Designing a nanobody against a Stage 0 sporulation protein A homolog

The surface we want to cover lies on the Stage 0 sporulation protein A homolog from Eubacteriales. It consists mainly of a helix near the start of the chain and a loop leading into a later helix, with hydrophobic side chains set among polar and charged ones.

The target sequence is: MLNIAICDDMHLQRELVKILIQEYEIQNCVRFNIYQFESGEKFLEKFLENTNFFDLIFLDNIMKNLTGLQTAINIRSYNKTCHIVFITASEETNFQEVSPLKVIIKPVQIELLDKILDTVLSGEIVKKII

The starting nanobody is: QVQLVESGGGLVQPGGSLRLSCAASGFTGRRLLDAWFRQAPGKEREGVSWLTVRTGITTYVDSVKDRFTISRHNANNTVYLQMNMLKPEDTAIYYCAAIFVGEEGGSSYVKEYWGQGTQVTVSS

Computed backbone of the complex, before any changes:
Amino acid sequence: MLNIAICDDMHLQRELVKILIQEYEIQNCVRFNIYQFESGEKFLEKFLENTNFFDLIFLDNIMKNLTGLQTAINIRSYNKTCHIVFITASEETNFQEVSPLKVIIKPVQIELLDKILDTVLSGEIVKKII
Amino acid sequence: QVQLVESGGGLVQPGGSLRLSCAASGFTGRRLLDAWFRQAPGKEREGVSWLTVRTGITTYVDSVKDRFTISRHNANNTVYLQMNMLKPEDTAIYYCAAIFVGEEGGSSYVKEYWGQGTQVTVSS
């Protein structure tokens, strides 16, 4: 079962992303463990307890203290293979340094979110067969 | 054209009750979430309560928990906020919001629509 984190300082935005993931669960008959964090700092507190725990991490870039990019730089100091997806209002930030799976530009395109979940889920299925 | 129209605001004494209504019209798409926000003078707009359309799960911020109730009547496409035990701190402009899946250019997008707001004033 995949462990998914949603990190955004806006409560309603975290709930929206969660709702979209839960719709994918229903449509595809799968279950995910979904965790919400109100800041990069709170996420990193949990992340550092087990740096291999999260399979997929959604990050908003604009947060009060640590940005999403700064949070992802910290993640990559410990885990090079977990999937990072940014959800952002603008493309002007270069996210390539942290090797994200995808950068989603708002407004969220649902087909793109579904493709991201398909990709991560398919990778996990292949790991189990091998 | 999507329109959200709030009503039911007004002046009320502390301990009183009000019921806000949000009537939606003109939408074409799948509704994901209904929400109430408020903005007090000199403060940023904050979420108050929201309802996940698919599951019916309701969520409240701590400051209004057990005093406010969000509900939806599908037959008239209206969302309500029942506000009980009102306090002066609840004084704000209250906005309803609806979040839909809309289609543009063959793709599906999350869209946010907002009402113009209704004033709630709690004072003795």

Nothing here is measured; structures and binding effects alike are computational predictions. Numbering is sequential along each chain, rather than by an antibody scheme. Each variant makes one change to the template, meaning the best design so far. Our first template, the starting nanobody, cannot be placed on the target with confidence.

Is S108A, in the binder's CDR3 loop, tolerated without loss of affinity?

Result: No, predicted affinity falls. Alanine removes the serine hydroxyl, but neither design has a reliable pose, so contacts cannot tell us why. The template stays.

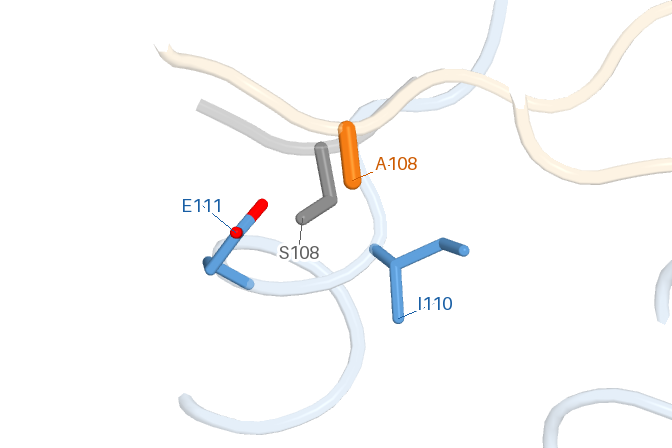
Binder change S108A, with the old side chain in gray, the new one in orange and target I110 and E111 in blue. Dashes in these pictures mark polar contacts in a single prediction; the text counts only contacts that most of the models share.

What's the binding verdict on S107T, next door in CDR3?

Result: Unfavorable, with weaker predicted binding. Threonine keeps the hydroxyl and adds a methyl branch near the backbone. The placement is still uncertain and the loss unexplained, and serine stays.

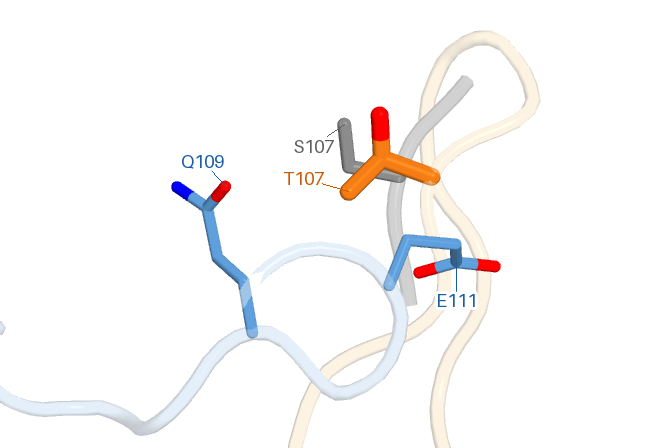
Binder change S107T with target Q109 and E111.

Would Y109H, also in CDR3, compromise the binder's hold?

Result: Yes, the hold is predicted to weaken. A smaller, more polar ring replaces tyrosine, again without a dependable complex to interpret. We keep tyrosine.

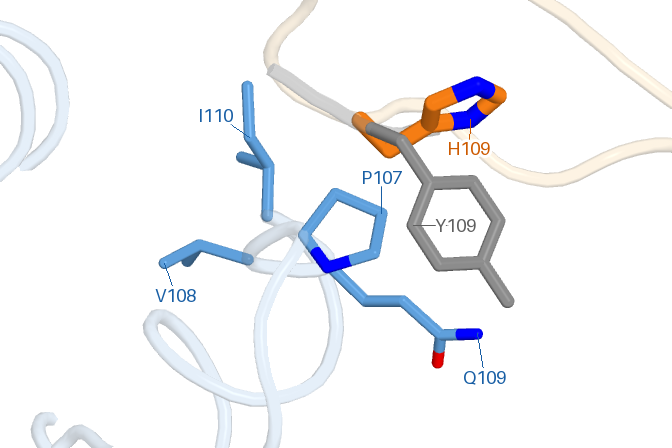
Binder change Y109H with target P107, V108, Q109 and I110.

How would you characterise the outcome of S108H in CDR3?

Result: Improved predicted binding. A confident pose now appears. Binder H108 rests against target I110, makes a backbone-to-backbone hydrogen bond with it, and has both backbone and side-chain hydrogen bonds to target E111. Histidine plausibly offers a combination of reach, packing surface and polarity that serine and alanine lack. This variant becomes the template.

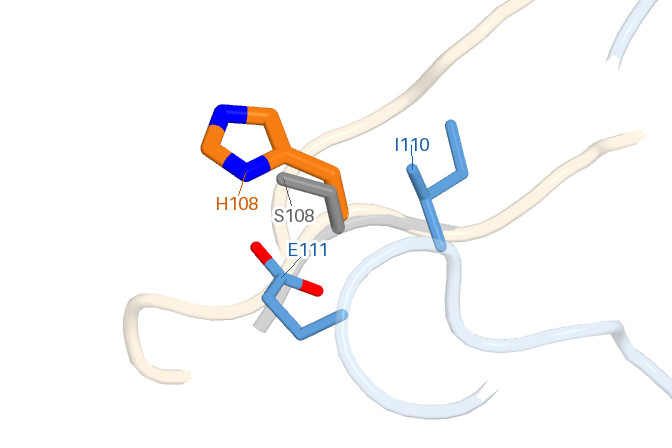
Binder change S108H with target I110 and E111.

Is V110W, in CDR3, better, worse or a tie?

Result: Far worse in the prediction. Binder V110 nestles against target L16, L20 and V108, and its backbone bonds to that of target V108. With tryptophan the binder has no reliable placement, which suggests that this hydrophobic spot cannot hold so large a ring. Valine stays.

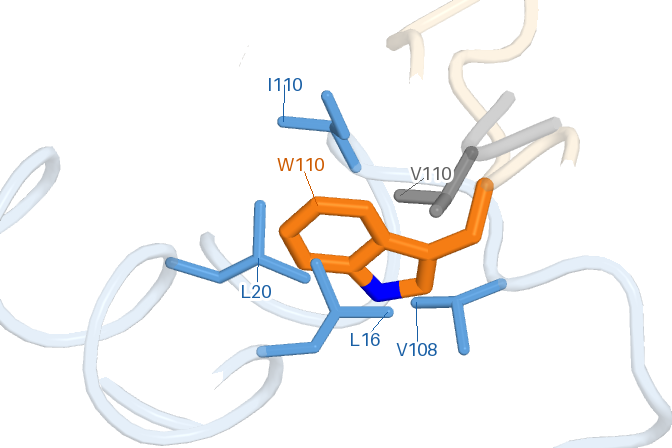
Binder change V110W, laid onto the template's pose, with target L16, L20, V108 and I110.

Can CDR2 take T52R without losing affinity?

Result: Yes, and predicted affinity even improves. Threonine touches target I19. Arginine keeps that contact and adds a salt bridge to target E15 and a hydrogen bond to target Q22, though it approaches the like charge of target K18. Elsewhere, binder L32 meets target I19, while binder L33 and W50 lose target L16 and L12, respectively. The new contacts seem to outweigh the costs, and R52 joins the template.

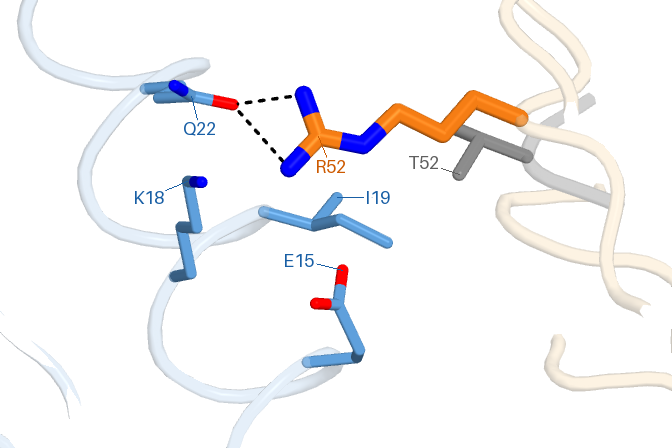
Binder change T52R with target E15, K18, I19 and Q22.

What's the verdict on V101L in CDR3?

Result: Unfavorable, as computed binding weakens. Both side chains lie against target I110, but the variant loses the contact between binder L32 and target I19. The longer leucine may nudge the neighboring CDR1 loop. We keep valine.

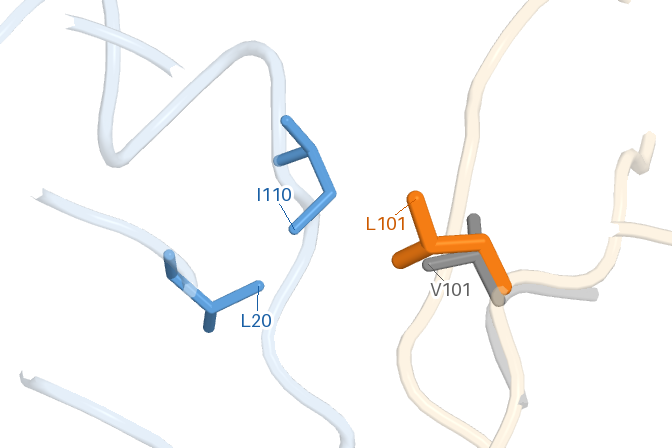
Binder change V101L with target L20 and I110.

Would H108Y in CDR3 loosen the binder's grip?

Result: Yes, the modelled grip loosens. Tyrosine keeps the backbone hydrogen bonds and lies against target I110 and E111, but the side-chain bond to that glutamate disappears. Its hydroxyl may be poorly placed to stand in for a histidine nitrogen. Histidine stays.

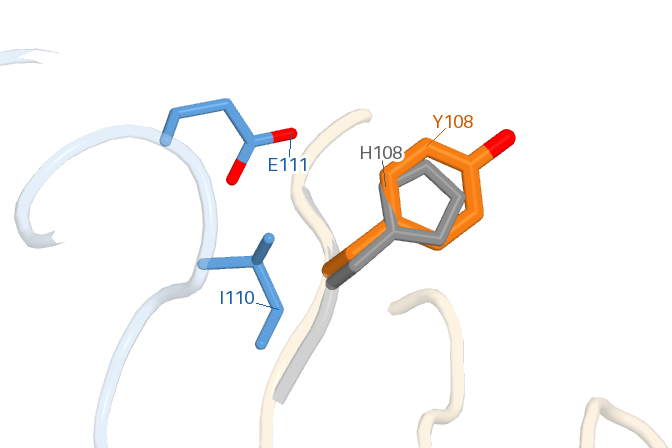
Binder change H108Y with target I110 and E111.

How would you describe binding after W50T in CDR2?

Result: Impaired, by prediction. Tryptophan spans target H11 and E15, whereas threonine only grazes that histidine. Binder R52 is no longer close to target K18, but this relief apparently cannot repay the loss of a broad aromatic surface. The template keeps tryptophan.

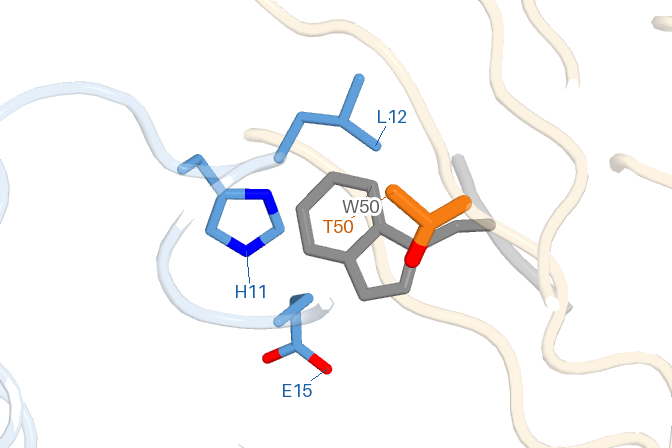
Binder change W50T with target H11, L12 and E15.

Which tag fits S107D in CDR3: better, worse or tie?

Result: A predicted tie. Like serine, aspartate touches and hydrogen-bonds to target Q109, but it brings negative charge near target E111. Binder L32 loses target I19, while binder R52 is no longer near target K18. These effects may roughly cancel, and the template is unchanged.

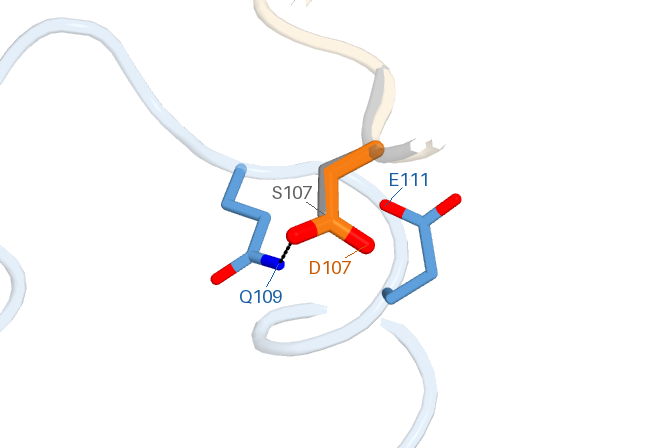
Binder change S107D with target Q109 and E111.

Is I99L, at the start of CDR3, tolerated without loss of affinity?

Result: Yes, and computed affinity rises. Both isomers contact target L12 and L16, and binder E112 now reaches target L12 too. Moving the branch farther from the backbone may give a better fit against the helix's hydrophobic face. L99 is carried forward.

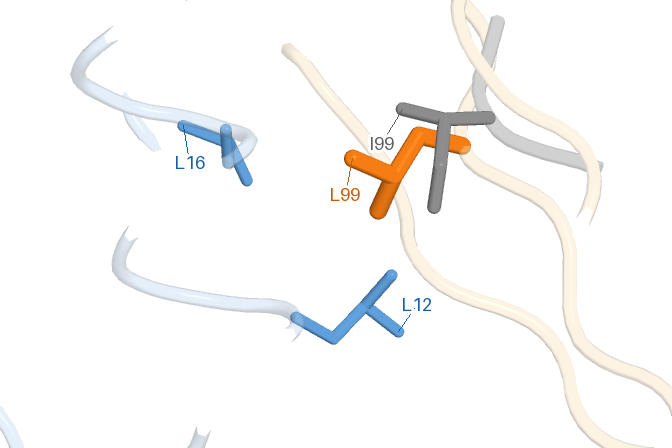
Binder change I99L with target L12 and L16.

What verdict would you give V110L in CDR3?

Result: Strongly unfavorable, with much weaker predicted binding. In this template, valine sits against target L16, L20 and I110 and keeps its backbone bond to target V108. Leucine adds just one carbon, yet the pose becomes uncertain. As with tryptophan, crowding is the likely cause, and the change is dropped.

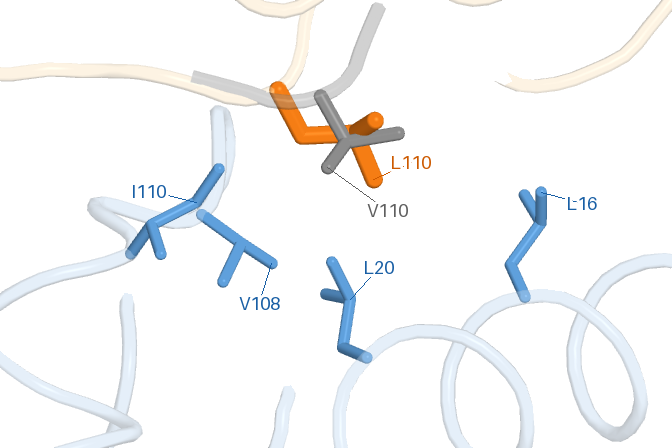
Binder change V110L with target L16, L20, V108 and I110.

Would S107G in CDR3 compromise the hold?

Result: Unlikely; the predicted hold stays about the same. Glycine gives up serine's hydrogen bond to target Q109 and only brushes target Q109 and E111. That bond therefore seems to contribute little, unless backbone flexibility compensates. Serine remains in the template.

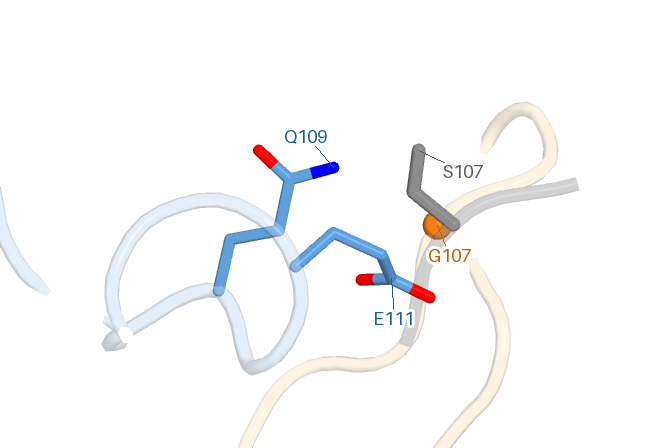
Binder change S107G with target Q109 and E111.

How would you characterise binding with Y109I in CDR3?

Result: Severely impaired in the prediction. Tyrosine lies against target P107 and Q109. Isoleucine touches both and adds target V108, while binder H108 gains packing against target E111. These contacts do not explain the loss, though a branched side chain may be a poor substitute for a broad ring beside proline. Tyrosine stays.

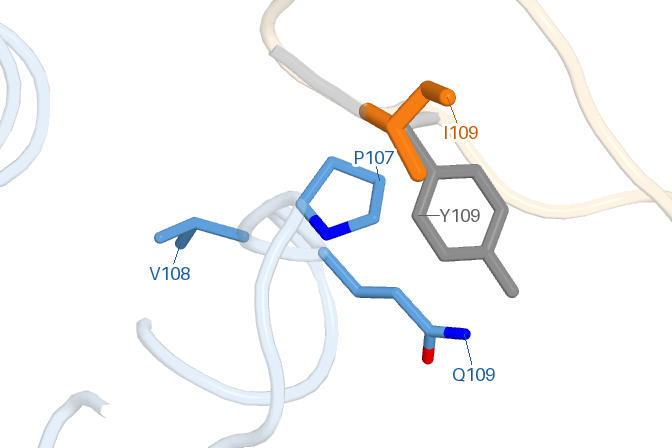
Binder change Y109I with target P107, V108 and Q109.

Does H108F in CDR3 come out better, worse or tied?

Result: Far worse, as computed. The backbone hydrogen bonds survive, and phenylalanine touches target E111, but its ring cannot hydrogen-bond to that glutamate. It also loses the packing against target I110 that tyrosine preserves, which may explain the larger penalty. We keep histidine.

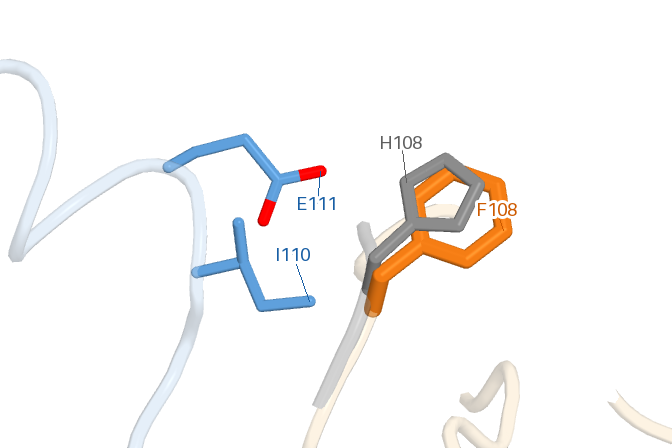
Binder change H108F with target I110 and E111.

Can CDR3 accept V110A without losing affinity?

Result: Yes, and affinity is predicted to improve. Alanine gives up contact with target I110 but retains target L16 and L20 and the backbone bond to target V108. Binder E112 also gains contact with target Q13. A methyl group probably lets the loop settle more comfortably, consistent with the losses from leucine and tryptophan. A110 enters the template.

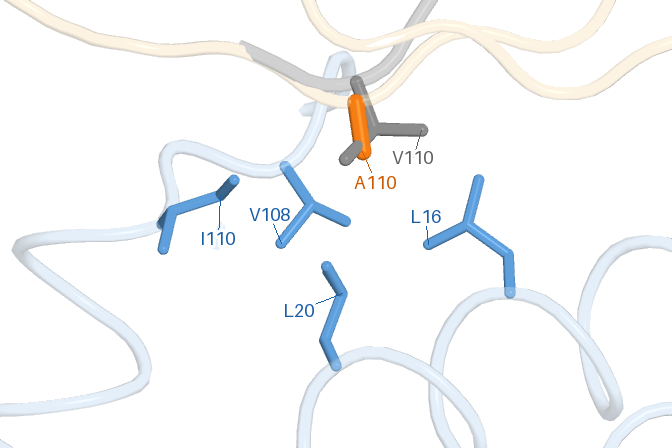
Binder change V110A with target L16, L20, V108 and I110.

The best design overall carries T52R, I99L, S108H and V110A. It is predicted to bind far better than the start, with a confidently modelled interface.

Its sequence is: QVQLVESGGGLVQPGGSLRLSCAASGFTGRRLLDAWFRQAPGKEREGVSWLRVRTGITTYVDSVKDRFTISRHNANNTVYLQMNMLKPEDTAIYYCAALFVGEEGGSHYAKEYWGQGTQVTVSS

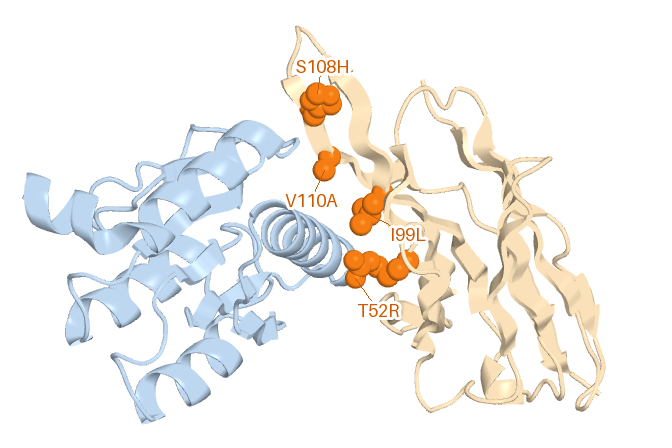
The final complex, with the target in pale blue, the binder in pale orange and side chains that differ from the start as orange spheres.

So what does this target want from a binder? The predictions favor a CDR3 whose backbone bonds to target V108 and I110, with closely fitted side chains along that stretch. At binder position 108 they favor histidine, which packs against target I110 while bonding to target E111. At binder 109 they favor tyrosine beside target P107, and at binder 110 a small alanine facing target L16 and L20. Binder 107 is more forgiving, accepting aspartate or glycine, although threonine fares worse in the starting design.

Toward the first helix, the predictions favor binder L99 against target L12 and L16, the broad ring of binder W50 against target H11, and the long, polar binder R52 reaching target I19 and Q22. That arginine's salt bridge is absent from the final model. Other modelled contacts remain untested by any change: binder R30 and E44 pair with target E23 and K64, respectively, and binder F37 and W114 help cover target L12.

On the binder, the predictions advise against extra bulk at 110, leucine at 101, rings that lose the side-chain hydrogen bond at 108, and smaller replacements for the aromatics at 50 and 109.